# Nanobody variants against a bacterial PilZ domain protein

Target, a bacterial PilZ domain-containing protein: MPQGYESERREFVRVKTSLSIRYKFLNQSGDDFDEKIYEGVTQNLSGGGLLLTGKIPDLGWIPDLLMQKIVIGVNIMLPDSPEPIKALTRVAWAEAFEEGSGKFAFGLMFREITKEAQDKIFRFIIKSKMPS

Starting nanobody (VHH): QVQLQESGGGLVQAGGSLRLSCAVSGSVLGLIQMDWYRQAPGKQRELVASLLRTGIAAYADSVKGRFTITRDNAKNTVYLQMNSLKPEDTAVYYCHAVFRNPANKYTFDEYWGQGTQVTVSS

Modelled complex:
């Protein structure tokens, strides 16, 4: 479902972190666009999305990623959860991370995430801002 | 500090052309991506075109082959050339920019223009 950007824009608290991400490229129906599972990291996680740093095997996919014809399924490895947080994301923006490396930074927004998964993210963020 | 100003909207007959401009004022240090969105009355805002700093461009299917996004780095201006306009292209068109914060590479800022009306009459 498309959303009105301004009316749906919420200020989510973000936390700096270094979490392992496993991800796949999917078509809009949720079937594999590419069969491989990729590894990356996030340095910025919020209740609404994450920054994914990782490789993209084909730069020709970027226009379709930006237009949401290719989407990204992510597994987020939280340190206080025995199971990964699973979510479907869309690419809001992309930046070449290092020229020639094939690595990109992707601003990802959650498209499909369970309320339980989102609550686990909120709890992680809260704990990260209140270390003792 | 960063401000975006759209111009070039107006009333045009179906089949006609318009060129929208988005001037970026302030520092362009850290610019990652420029986009055009549009919003018709009663509808959700939709992404129309994106342009990465590398020159990679992307277009919504509804405008592919008719619209072209380009950038003039000397003028810090992004353009949307709209050809073969249809009544369904009628909308307010918004410029959007994404910047990396140079003091904190993990934070990103987004900026929006005020919008420019495009009306395509049958």

The site centred on target strand residues A92 to E95 and a neighbouring hydrophobic helical patch of I62, P63, L66 and M67. Binder residues I32, Q33, V98 and F108 gathered around target W93, while the binder's CDR2 loop covered the helical patch. Numbering is sequential along each chain and follows no antibody scheme.

All structures and outcomes here come from computation, not measurement. Each round tested one edit against the baseline, the best design up to that point.

## Round 1: A58I

With A58I in CDR2, predicted binding was far weaker, and the edit was dropped. The alanine methyl group had nestled against target P63, L66 and M67, whereas the isoleucine variant could not be placed reliably. A larger, branched side chain probably did not fit against the helix.

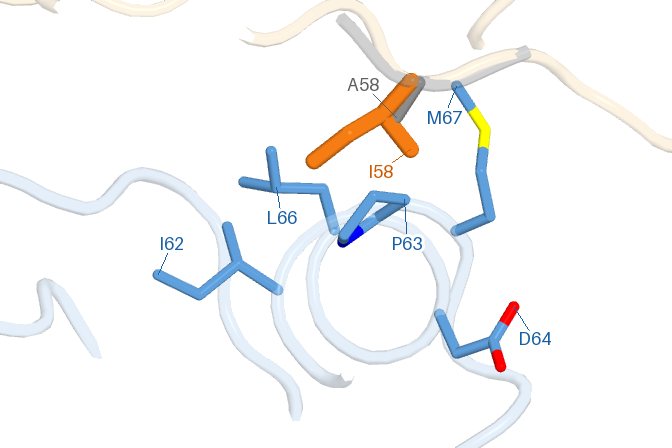
A58I laid onto the baseline pose, with the old side chain in gray, the new one in orange and target residues, including P63, L66 and M67, in blue. These views use one predicted model apiece and draw its polar contacts as dashes; the text goes by what most predictions agree on, which may be fewer bonds.

## Round 2: Y106Q

Y106Q in CDR3 left computed binding about the same and was not kept. Tyrosine had rested on target K16 and Q43, with a backbone hydrogen bond to N44. Glutamine preserved these contacts, adding packing against N44 and hydrogen bonds to Q43. Such bonds may only have repaid the cost of taking polar groups out of water.

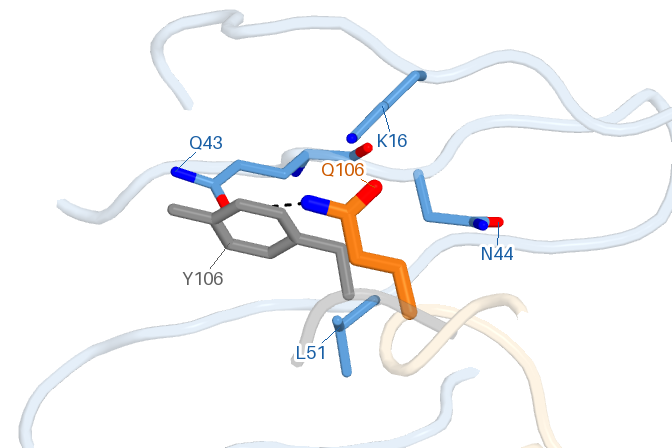
Y106Q beside target K16, Q43, N44 and L51.

## Round 3: L52M

L52M in CDR2 came out level in the prediction, so the baseline stood. Methionine touched target L66 and A94 just as leucine had, consistent with an even exchange between hydrophobic side chains of similar size.

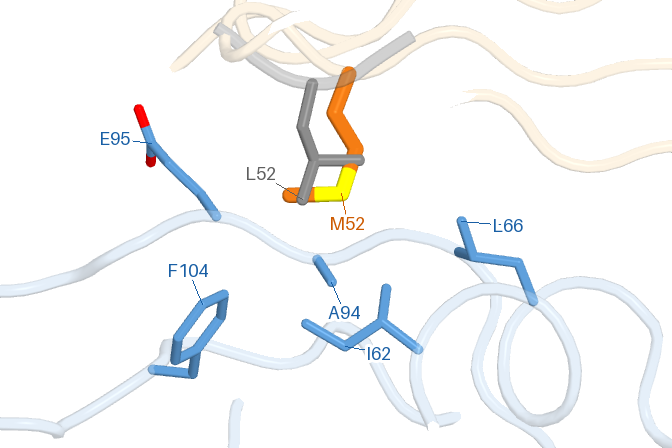
L52M with target residues including I62, L66 and A94.

## Round 4: N104W

The CDR3 edit N104W was predicted to destabilize the complex and was discarded. Asparagine had made no persistent contact with the target, and the position of the tryptophan variant was uncertain. The contacts therefore did not explain the loss, although a bulky indole may have been hard to accommodate in this loop.

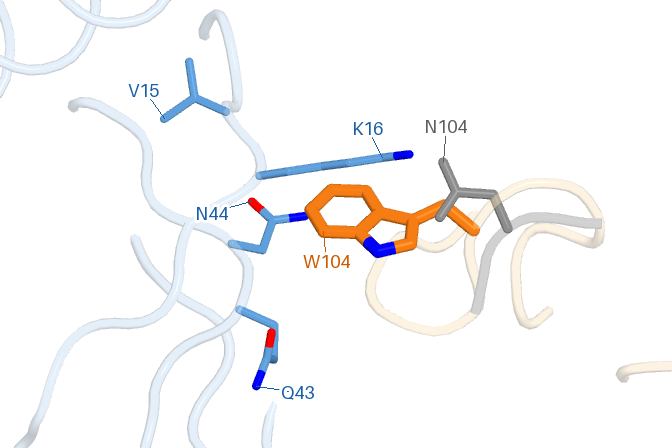
N104W near target V15, K16, Q43 and N44.

## Round 5: V98M

After V98M in CDR3, predicted binding was essentially unchanged, and valine stayed. Both side chains lay against target W93. New contacts appeared in the binder's framework, from R45 to target Y5 and from Y94 and W112 to target P2, but this extra packing at the target's N-terminus came with no net gain.

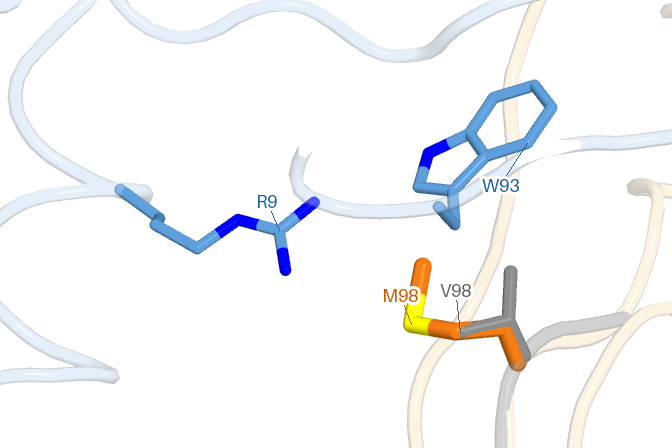
V98M with target R9 and W93.

## Round 6: I56K

Computed binding fell sharply with I56K in CDR2, and the edit was rejected. Isoleucine had covered target I62 and P63; with lysine, no dependable arrangement of the complex emerged. The likely cost was exchanging hydrophobic packing for a charge beside a nonpolar surface.

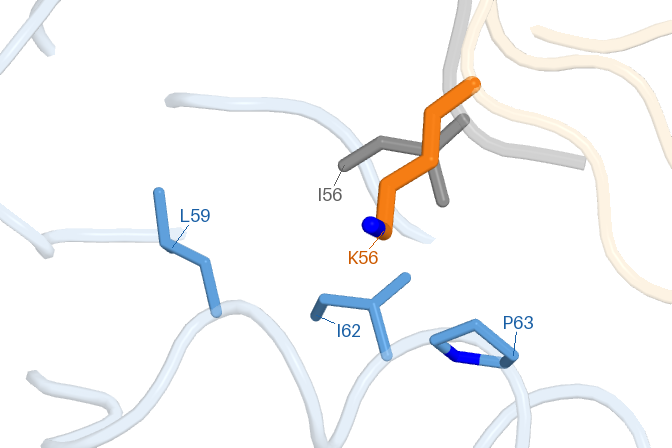
I56K beside target L59, I62 and P63.

## Round 7: A58V

The A58V variant was expected to be a much weaker binder, so alanine remained. The fit against target P63, L66 and M67 gave way to an uncertain binding geometry. Valine is smaller than isoleucine, which suggested that even a modest increase in bulk was too much here.

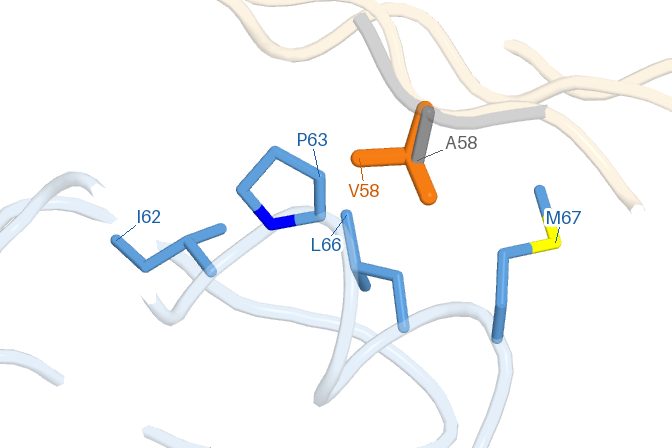
A58V laid onto the baseline pose, with target I62, P63, L66 and M67.

## Round 8: Y106F

Y106F made no appreciable difference to predicted binding and was not adopted. Phenylalanine kept the contacts with target K16 and Q43 and the backbone hydrogen bond to N44, and it also leaned on N44. All three residues tested here shared that backbone bond, which may have mattered more than the hydroxyl or the ring.

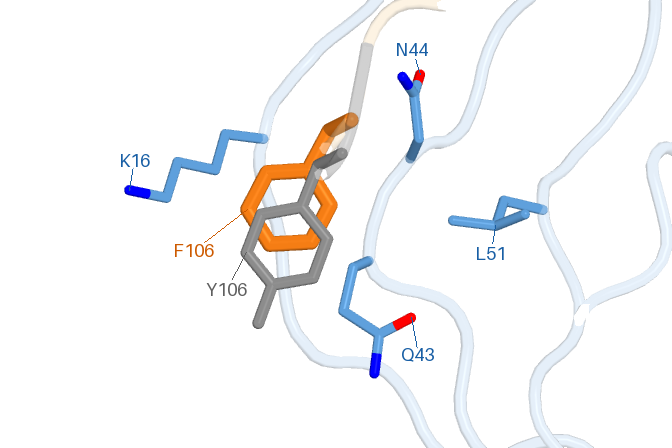
Y106F with target K16, Q43, N44 and L51.

## Round 9: L52I

L52I came out ahead in the prediction and became the baseline. Leucine had touched target L66 and A94, whereas isoleucine touched only L66, so the contacts alone did not account for the gain. Unlike leucine and methionine, isoleucine branches next to the backbone, which may have steadied CDR2.

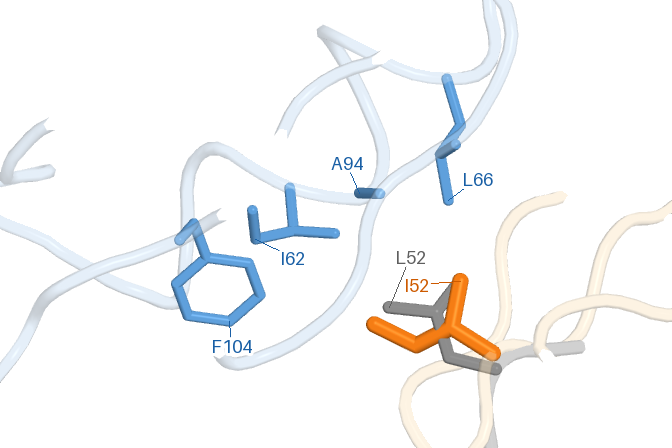
L52I among target I62, L66, A94 and F104.

## Round 10: A57G

Computed binding held roughly steady with A57G in CDR2, and the edit was not carried forward. Alanine and glycine each only grazed target P63, suggesting that the methyl group contributed little. Binder I52 lost its contact with target L66 without an evident penalty.

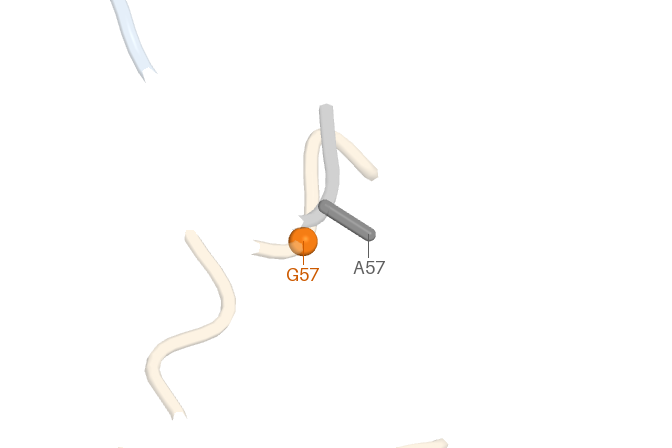
A57G, with no target residue close enough to be drawn.

## Round 11: I56K

On the baseline carrying L52I, I56K again gave far weaker predicted binding and was dropped. Isoleucine had still been seated on target I62 and P63, and the lysine variant had no trustworthy placement. The same result in both backgrounds supported a need for nonpolar packing here.

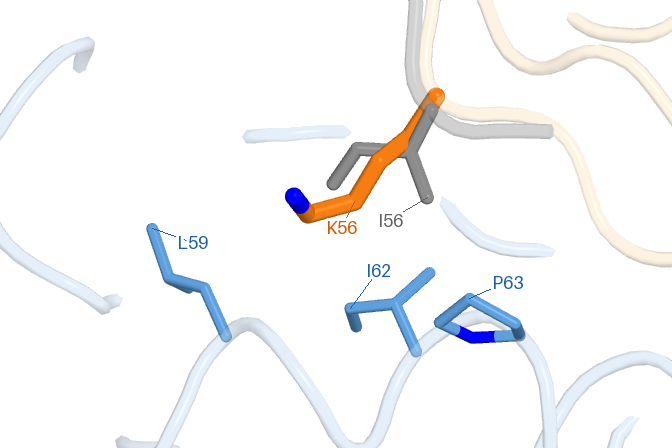
I56K with target L59, I62 and P63.

## Round 12: A58R

A58R was predicted to destabilize the complex severely, leaving the baseline unchanged. Alanine had sat against target P63, L66 and M67, but no contacts could be assigned reliably to arginine. Its charge suits that patch poorly, although the valine and isoleucine results suggested that size alone could explain the loss.

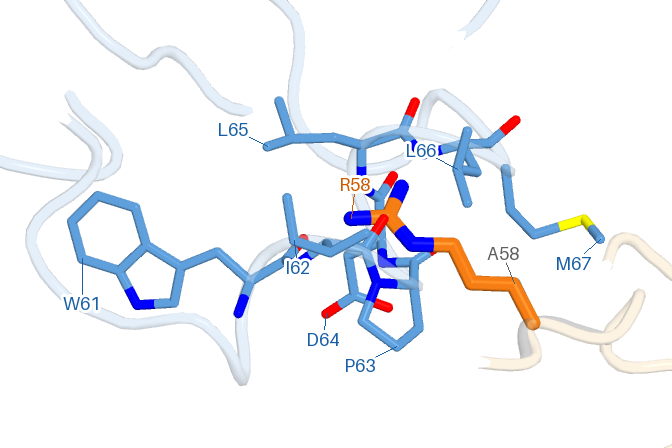
A58R laid onto the baseline pose, beside target residues W61 to M67.

## Round 13: T54I

With T54I in CDR2, predicted binding was far stronger, and the edit joined L52I in the baseline. Threonine had only brushed target A96, while isoleucine packed against target F104. Replacing a hydroxyl with hydrocarbon probably gave that aromatic ring a better partner.

Other contacts shifted too and may have contributed. Binder I52 moved from target L66 to I62, and binder R53 and F108 picked up packing against target E95 and L51, respectively.

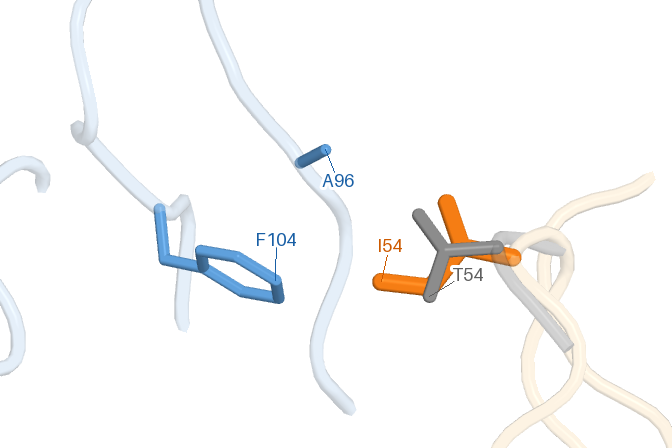
T54I beside target A96 and F104.

## Round 14: N104D

The N104D variant was expected to bind about as well as the baseline and was set aside. In this background asparagine lay against target K16, and aspartate turned that contact into a salt bridge. Competition from water may have cancelled the benefit of pairing the charges.

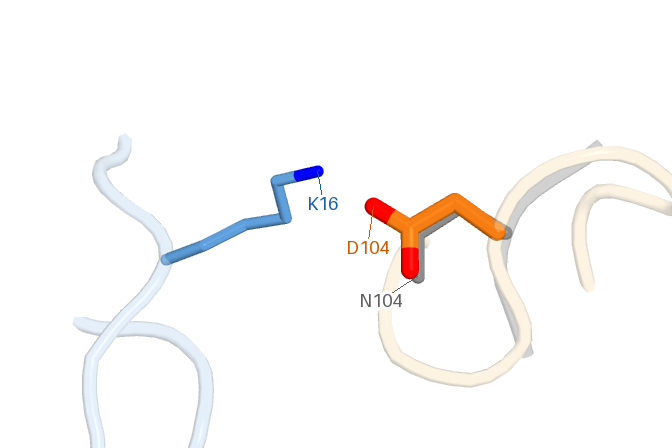
N104D with target K16.

## Round 15: F108V

Computed binding went up with F108V in CDR3, and the edit was added to the baseline. Phenylalanine had spanned target L51 and W93, whereas valine reached only W93. Binder I54 gained a contact with target A96, while binder I52 and R53 lost their packing against target I62 and E95, respectively. The smaller side chain may have let the nanobody settle more comfortably, but the contacts offered no clear explanation.

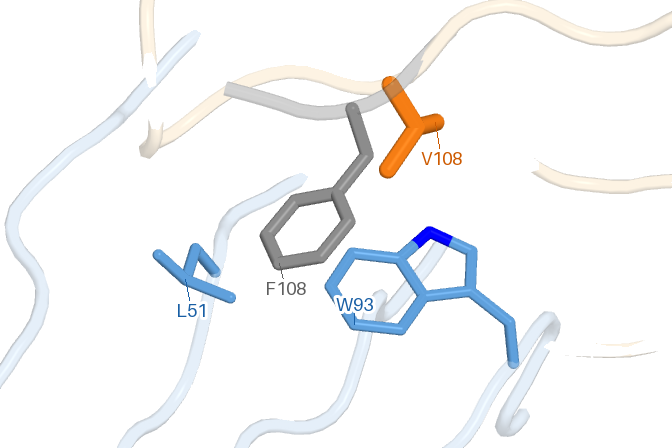
F108V beside target L51 and W93.

## Round 16: A58Y

A58Y came out far behind in the prediction and was discarded. Alanine had remained tucked against target P63, L66 and M67, and the tyrosine variant adopted no well-defined binding mode. Aliphatic, charged and aromatic replacements had all fared alike, pointing to lack of room as the common cause.

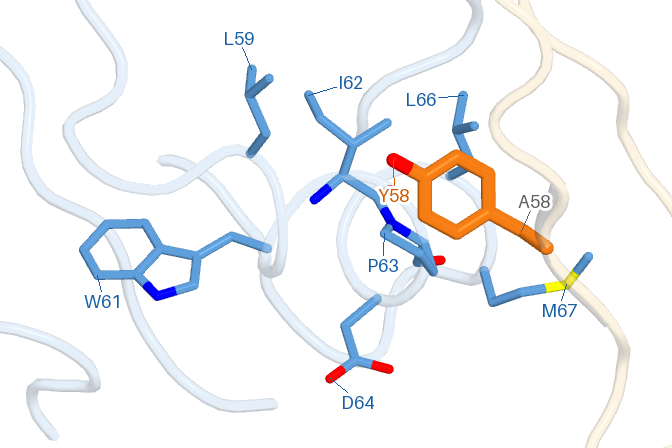
A58Y laid onto the baseline pose, with target residues including I62, P63, L66 and M67.

## Round 17: R100K

R100K in CDR3 was predicted to leave the complex about as stable as before, and arginine was retained. Arginine had formed a salt bridge with target E95, while lysine found no lasting partner. That bridge apparently contributed little, although the edit preserved the positive charge and so did not test its removal.

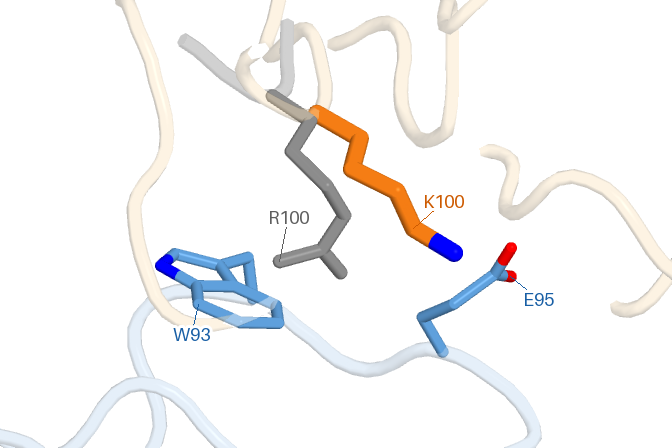
R100K near target W93 and E95.

## Final design and interface preferences

The best design carried L52I, T54I and F108V. Its predicted binding was far stronger than that of the starting nanobody, and its interface was modelled with confidence.

Final sequence: QVQLQESGGGLVQAGGSLRLSCAVSGSVLGLIQMDWYRQAPGKQRELVASLIRIGIAAYADSVKGRFTITRDNAKNTVYLQMNSLKPEDTAVYYCHAVFRNPANKYTVDEYWGQGTQVTVSS

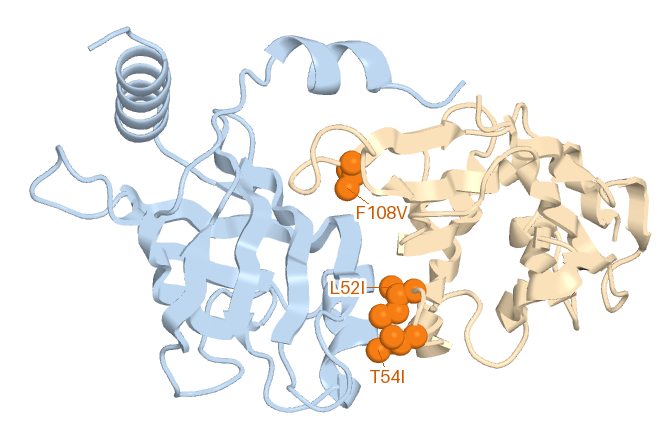
The whole final complex, with the target in pale blue, the binder in pale orange and the side chains that differ from the start as orange spheres.

The predictions favored a closely fitted, hydrophobic CDR2. This meant a small alanine at binder position 58 against target P63, L66 and M67, with isoleucines at position 56 against I62 and P63, at 54 against A96 and F104, and at 52 against L66. Beside target W93, valine was preferred to phenylalanine at binder position 108, while valine and methionine served equally at 98. Binder I32 and Q33 also contacted W93, and Q33 hydrogen-bonded to the target backbone at A92 and A94, but neither was varied.

Polar contacts from CDR3 appeared to matter less, since extra hydrogen bonds at binder position 106, a new salt bridge at 104 and a lost one at 100 all left computed binding about the same. Overall, the predictions favored nonpolar side chains sized to the available space, and avoiding tryptophan at binder position 104, lysine at 56 and side chains larger than alanine at 58.